Scientist: Which surface does this 80-residue minibinder cover on its target, a GCN5-related N-acetyltransferase from Cyanophyceae?

The target sequence is MCLPEEFLKLRRVNEQDCEILWNWVNDPAVRSSSFFSDLISWEEHVKWFINKLDLINCYYFIALNNHDKPIGQIRFDVNSQLQAEVDISIDIQERGKGYASHLIKLSVEHLFAHTLVKSINAFIKSDNQASIKSFQKAGFRYIGIEKIREKYFALHYIAVKNNE

The starting binder is EKIEKVKITKREHKVLKKVIKKYQGLRGMVHLNEDNVLIGEDEIKNTIKYLETFLDSGELTDEKDIKALKSLIKKVKKLL

Here is the predicted structure of the unmutated complex.
């Protein structure tokens, strides 16, 4: 007997998501995997969130499980050369279930199918093995090391839109 | 898919942003930069249709905004 596979759904972030996203970003485990690990005040988050919702070249999604429960977020910030930078986090209570790689695959397929985006770029701390594995499983290719803001080194993973 | 680039004024940018926010189906068909918009070649006709639908909706009441939207439609139609 085969059990139904768990699948994820994407919906766009809206103004009602401000608090859950704030709680996710300030989860101590999430903060420790960030290049900038200081806690974010509610006021700072609200200002940032309002700006992100106003940016039409920012594709910001909530991931929902089979029961419409929010399990994480993925965001793509797209520059004028149609190159996206990706940010992902999974609710700490939902980790270890394969959701991260599944969410990356699903959202990358969505972006390439429904937008003009040509490439998606992930910049990952070298000690963040969970993120490295998730992007590898999602088919991202390692292409080198990037220096971030003249201070941090990040592993650079890329997915490129296939025209073949 | 070939990407067309259309130079736009600040007021055209402001109005186009409103159209994209109103019609989520348009959002993936274009990429709005500060002084231009990128449009997929296969999406030019659909882009025009969204712009005309918004113009016809009557939501714009500022005559300068209406003029900017009409100018933008004319620019995008030249790509056909």
């Amino acid at each position: 007997m085969c059990l139904p596979e768990e699948f994820l759904k994407l919906r766009r972030v809206n103004e009602q998501d401000c608090e859950i996203l704030w709680n996710w970003v300030n989860d101590p485990a999430v903060r420790s995997s960030s290049f900038f690990s200081d806690l974010i005040s509610w006021e700072e988050h609200v200002k940032w969130f309002i700006n992100k919702l106003d940016l039409i070249n920012c594709y910001y999604f909530i991931a929902l499980n089979n029961h419409d429960k929010p399990i994480g977020q993925i965001r793509f910030d797209v520059n004028s050369q149609l190159q996206a930078e990706v940010d992902i986090s999974i609710d700490i209570q939902e980790r270890g279930k394969g959701y991260a790689s599944h969410l990356i695959k699903l959202s990358v397929e969505h972006l390439f199918a429904h937008t003009l985006v040509k490439s998606i770029n992930a910049f990952i701390k070298s000690d963040n093995q969970a993120s490295i594995k998730s992007f590898q499983k999602a088919g991202f290719r390692y292409i080198g090391i990037e220096k971030i803001r003249e201070k941090y080194f990040a592993l650079h993973y890329i997915a490129v839109k296939n025209n073949e | 898919e070939k990407i067309e680039k259309v130079k736009i004024t600040k007021r055209e940018h402001k109005v186009l942003k409103k159209v994209i926010k109103k019609y989520q189906g348009l959002r993936g068909m274009v990429h709005l930069n500060e002084d231009n918009v990128l449009i997929g070649e296969d999406e030019i006709k659909n882009t025009i249709k969204y712009l005309e639908t918004f113009l016809d909706s009557g939501e714009l009441t500022d005559e300068k905004d209406i003029k900017a939207l009409k100018s933008l439609i004319k620019k995008v139609k030249k790509l056909l």

Colleague: It covers the target's L55–N57 loop, the flanking D54, C58 and Y59, nearby R12, and a second stretch from V78 to L82. All structures and outcomes here are computed, with nothing measured. Each design is made from, and compared with, the best so far, which we call the template.

Scientist: What happens with R27P and L32F in the binder?

Colleague: That design scores far below the template and is dropped. In the binder's second helix, R27 hydrogen-bonds to the backbone of target L55, I56 and C58. In its second strand, L32 rests against target I56. Proline cannot make arginine's side-chain bonds and may distort the helix, but the variant has no reliable placement, and neither substitution is tested alone.

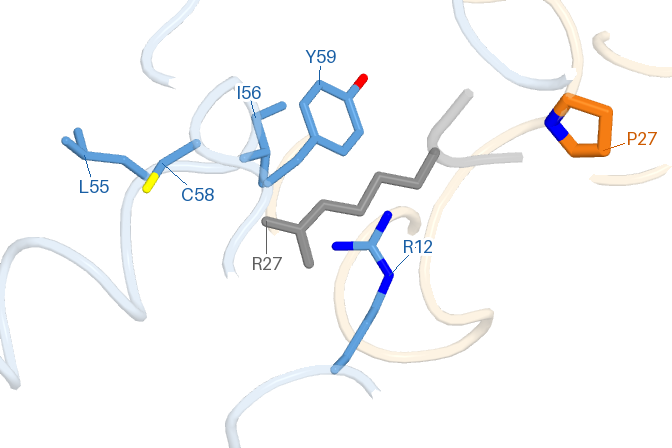
R27P, overlaid on the template's pose, with the old side chain gray, the new one orange, and target R12, L55, I56, C58 and Y59 blue. Here and below, any dashes link polar atoms that lie close in one sampled model; only those that persist from model to model count as bonds in the text.

Scientist: And V30W?

Colleague: It is expected to be a much weaker binder, so valine stays. V30, in the second strand, only grazes target Y59 and L116. With tryptophan no convincing complex emerges, perhaps because the large ring lacks room.

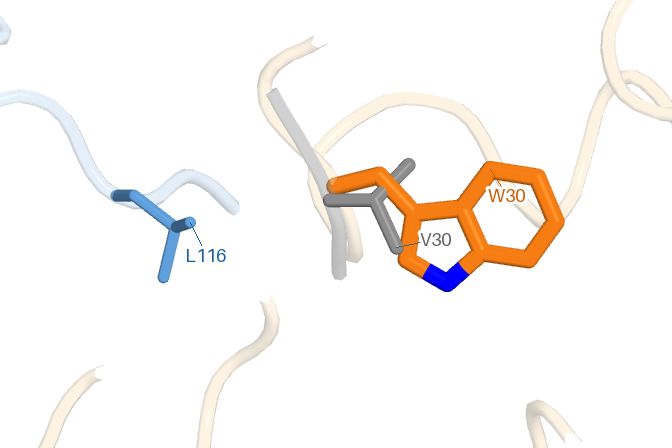
V30W beside target L116.

Scientist: How about K17E, K21Y and H31D?

Colleague: They are far inferior by the score and are discarded. Both first-helix lysines form salt bridges with target D54, while second-strand H31 hydrogen-bonds to target N57 and the N79 backbone. The new contacts are uncertain, but removing two positive charges and adding two negative ones plausibly suits the area around D54 poorly.

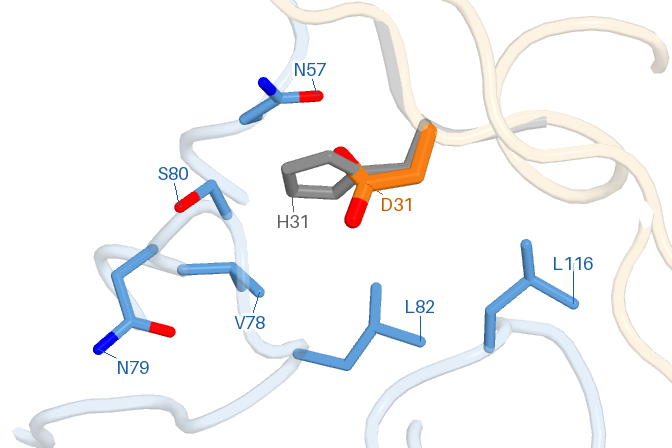
H31D, overlaid on the template's pose, near target N57, V78, N79 and L82.

Scientist: What do I3V and H31N give?

Colleague: This design scores above the template and replaces it. In the first strand, I3 only skims target L82 and L116, whereas V3 packs against both. N31 keeps histidine's bond to the target N79 backbone and its L82 contact, but gives up N57 and V78. Smaller side chains may let the strands settle against the two leucines, though either substitution could be responsible.

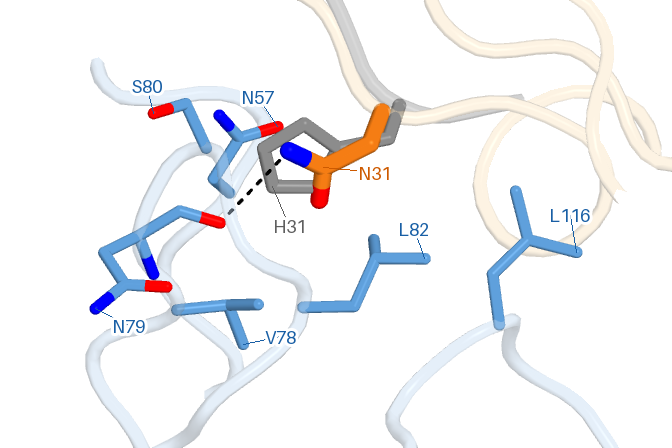
H31N among target N57, V78, N79, S80, L82 and L116.

Scientist: From there, what about K21Y, N31Q and G40M?

Colleague: Predicted binding is much weaker, and the template stands. Tyrosine removes K21's charge beside target D54, glutamine lengthens the side chain that reaches target N79, and methionine adds bulk where third-strand G40 brushes target L116. Any could hurt, and the modelled complex is too uncertain to say which.

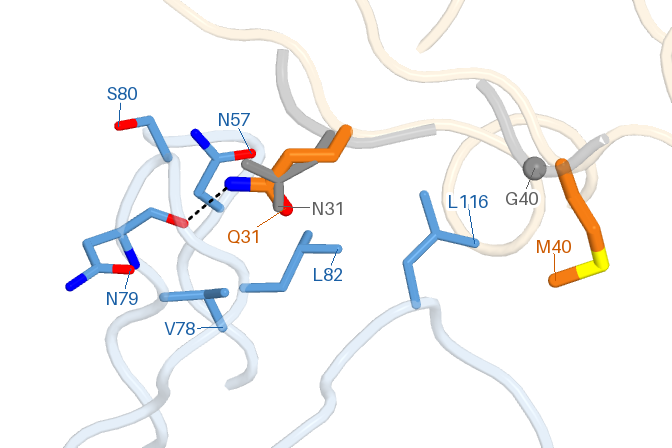
N31Q and G40M with target N57, N79, L82 and L116.

Scientist: And V3M, V30N and L38M?

Colleague: That combination scores far below the template and is set aside. V3 and third-strand L38 both lie against target L82, and V30 sits near target L116. Flexible methionines and a polar asparagine may fit these leucines less well, although no dependable pose shows it.

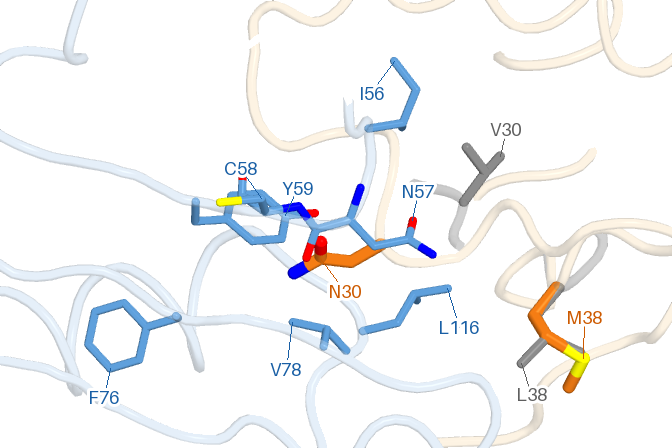
V30N and L38M, overlaid on the template's pose, with target N57, Y59, F76, V78 and L116.

Scientist: How do E1Q, I20M and R27M fare?

Colleague: They are far inferior by the score, so none is kept. In the template, E1 at the binder's tip bonds through its backbone to target K118, and first-helix I20 leans on target I56. The variant's position is unresolved. Methionine cannot reproduce R27's hydrogen bonds to the target loop, which is one likely cost.

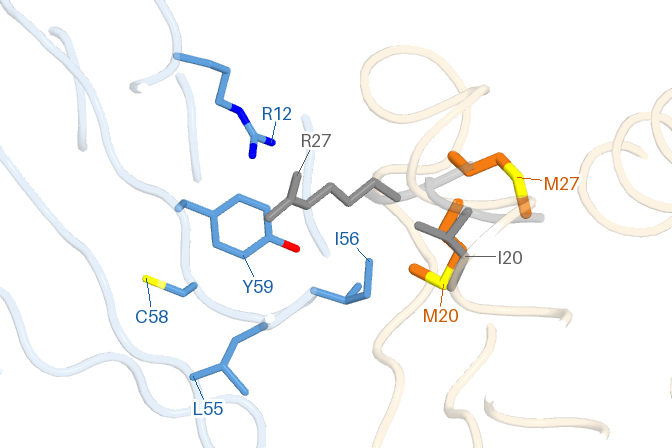
R27M and I20M with target R12, L55, I56, C58 and Y59.

Scientist: What about Q24M with R27Q?

Colleague: A much weaker binder is expected, and the template is unchanged. Q24, in the second helix, hydrogen-bonds to target R12, a role methionine fills poorly. Glutamine at 27 can donate hydrogen bonds, but may lack arginine's reach to the target backbone. There is no trustworthy complex to check this against.

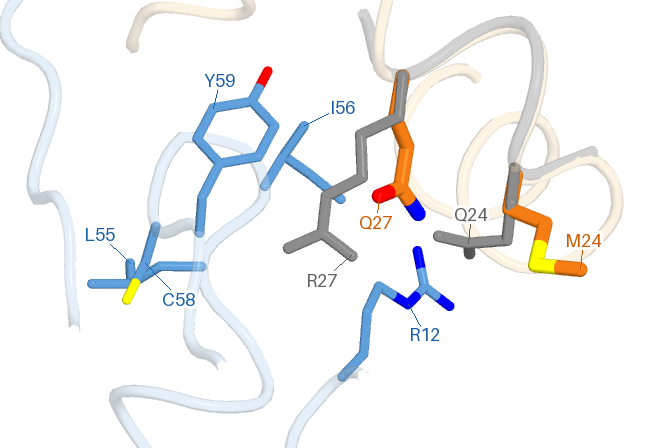
R27Q and Q24M, overlaid on the template's pose, near target R12, L55, I56 and C58.

Scientist: And K17G with L32S?

Colleague: The pair scores far below the template and is rejected. K17 pairs with target D54, and both K17 and L32 touch target I56. The variant cannot be placed reliably, but these small residues would presumably lose the salt bridge and uncover I56. Glycine may also loosen the helix.

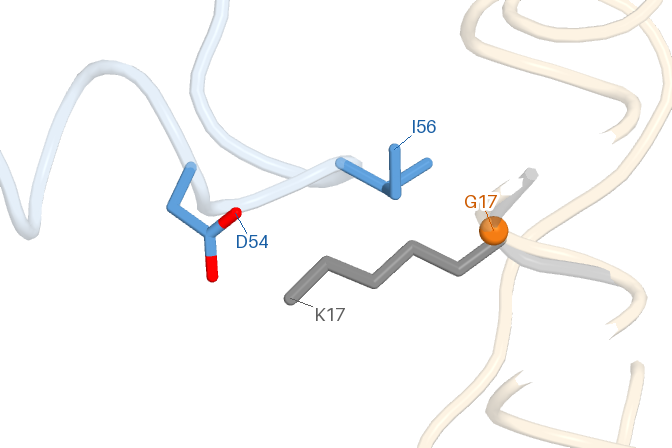
K17G, overlaid on the template's pose, beside target D54 and I56.

Scientist: What comes of V30Y and L32T?

Colleague: This design is far inferior by the score and goes no further. Its contacts are undetermined. Tyrosine, like tryptophan, may crowd the space by target Y59 and L116. Threonine could keep L32's backbone bond to target N57, but offers I56 less hydrophobic surface.

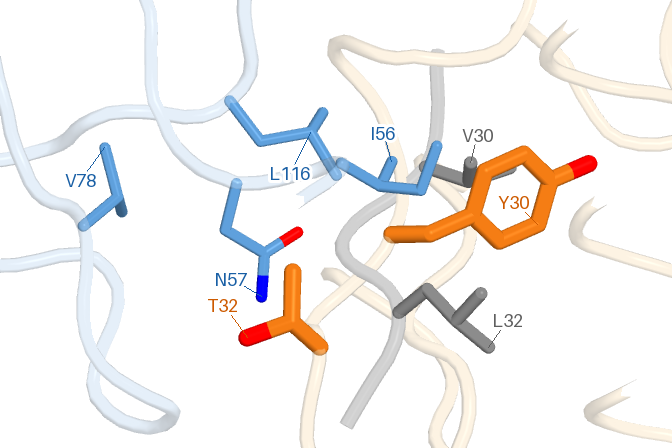
L32T and V30Y, overlaid on the template's pose, with target I56, N57, V78 and L116.

Scientist: What does G28A do?

Colleague: It is expected to make a much weaker binder, so glycine remains. G28, in the second helix, lightly touches target Y59, H114, T115 and L116. One added methyl leaves no credible binding pose, suggesting that the helix approaches too closely here for a side chain, or needs glycine's backbone freedom.

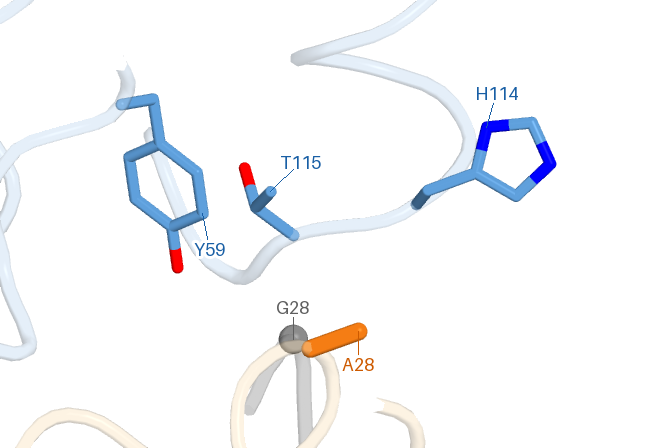
G28A, overlaid on the template's pose, near target Y59, H114 and T115.

Scientist: And L38F?

Colleague: It scores far below the template, which keeps its leucine. L38 nestles against target L82, whereas the phenylalanine variant finds no clear placement. Both residues are hydrophobic, so shape probably matters here.

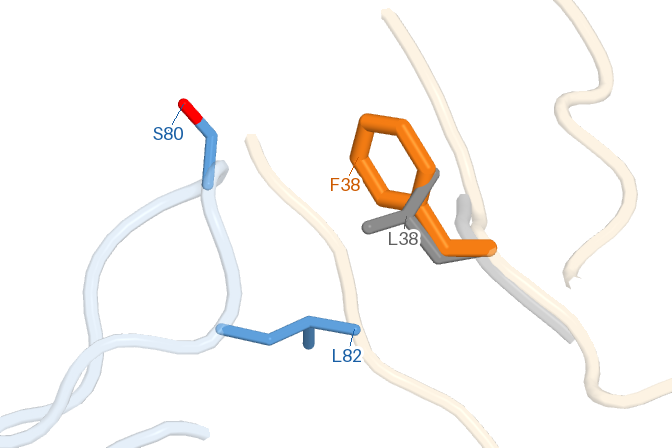
L38F, overlaid on the template's pose, beside target S80 and L82.

Scientist: How about L26M?

Colleague: That design is superior by the score and becomes the template. Neither residue at this second-helix position contacts the target consistently. Elsewhere, binder R27 gains packing against target R12, and binder K21 loses its contact with target I56. These shifts do not clearly explain the gain.

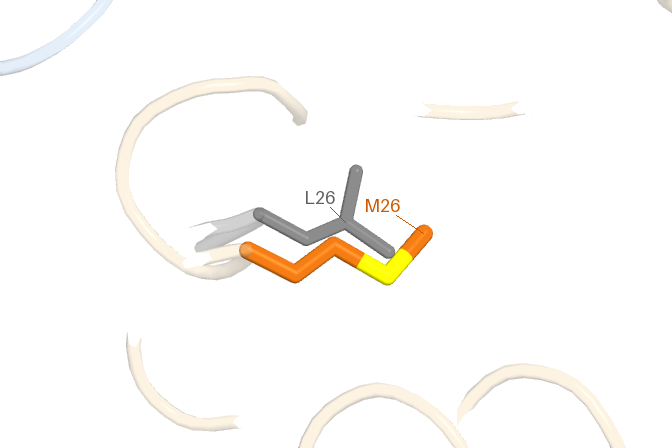
L26M, with no target residue close enough to draw.

Scientist: What follows from N33G and L38T?

Colleague: Predicted binding is much weaker, and neither is retained. Loop residue N33 rests on target S80, a contact glycine loses. T38 only skims target L82 and L116, where leucine packs against L82. Binder K21 regains target I56, but that apparently cannot offset the thinner coverage of S80 and L82.

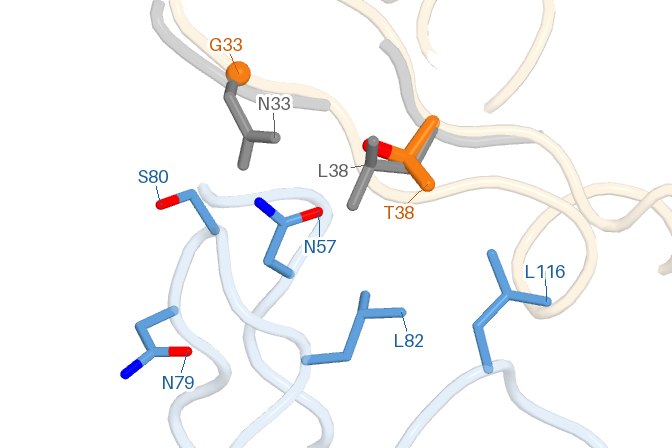
L38T and N33G with target N57, N79, S80, L82 and L116.

Scientist: And K17R with R27L?

Colleague: The design is far inferior by the score, so the template holds. Arginine at 17 preserves the charge facing target D54, but leucine at 27 cannot make the side-chain bonds to the backbone of target L55, I56 and C58. That loss seems the likelier cause, though the substitutions come together and the pose is uncertain.

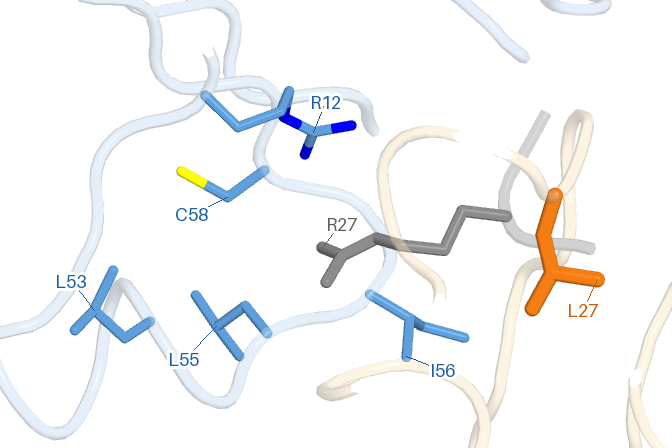
R27L with target R12, L53, L55, I56 and C58.

Scientist: What about V19A, Q24D and T47V?

Colleague: They score above the template, and all three are carried forward. Q24's hydrogen bond to target R12 becomes a salt bridge from D24, whose negative charge may also ease repulsion between R12 and binder R27. R27 gains packing against target Y59 but loses its bond to C58, and binder K21 touches target I56 again. Positions 19 and 47, in the first and third helices, have no lasting target contact before or after. The salt bridge is an attractive explanation, but its effect is not isolated.

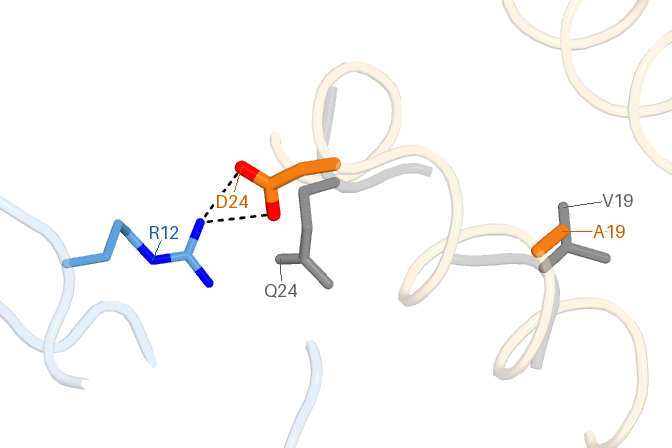
Q24D and V19A with target R12.

Scientist: How do E1K and N33H fare?

Colleague: The design is expected to be a weaker binder, though by less than the earlier setbacks, and is not adopted. K1 loses E1's backbone bond to target K118, possibly because the lysines repel. H33 still rests on target S80, while binder N31 switches its hydrogen bond from the target's N79 backbone to N57.

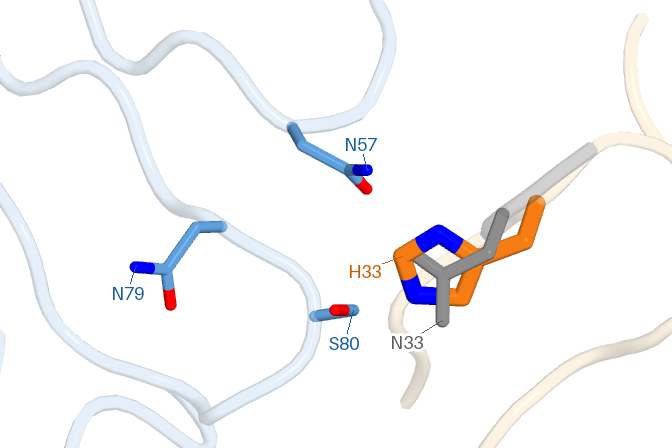
N33H near target N57, N79 and S80.

Scientist: Which design is best overall?

Colleague: The one carrying I3V, V19A, Q24D, L26M, H31N and T47V. It scores far above the start, and its interface is predicted with confidence.

Its sequence is EKVEKVKITKREHKVLKKAIKKYDGMRGMVNLNEDNVLIGEDEIKNVIKYLETFLDSGELTDEKDIKALKSLIKKVKKLL

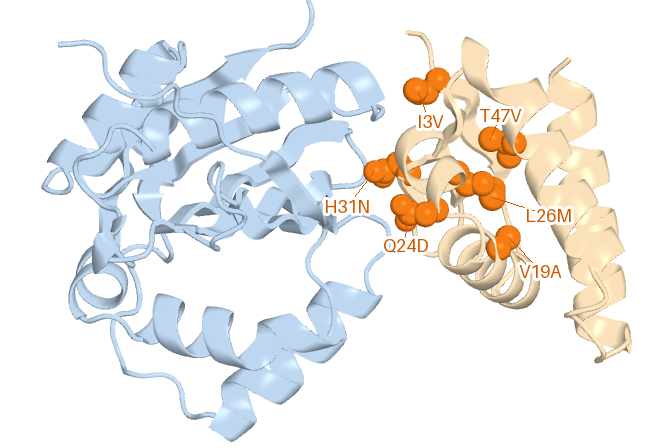
The whole final complex, with the target pale blue, the binder pale orange, and side chains that differ from the start as orange spheres.

Scientist: So what does this target want from a binder?

Colleague: The predictions favor surrounding target I56 with hydrophobic I20 and L32 and the long side chains of K17, K21 and R27. The lysines also pair with target D54, and R27 hydrogen-bonds to the loop backbone. Every design replacing R27 scores far lower, although each carries other substitutions. Beside it, an acidic D24 complements target R12.

On the neighbouring patch, the predictions favor aliphatic V3 and L38 against target L82, a compact polar N31 for the target N79 backbone, and a side chain at 33 to cover target S80. They also prefer methionine at 26, for unclear reasons. They argue against alanine in place of G28, tryptophan at 30 and phenylalanine at 38. More tentatively, since the evidence comes from combined substitutions, they disfavor shrinking L32 or L38, placing a lysine near target K118, and removing the positive charges that face target D54.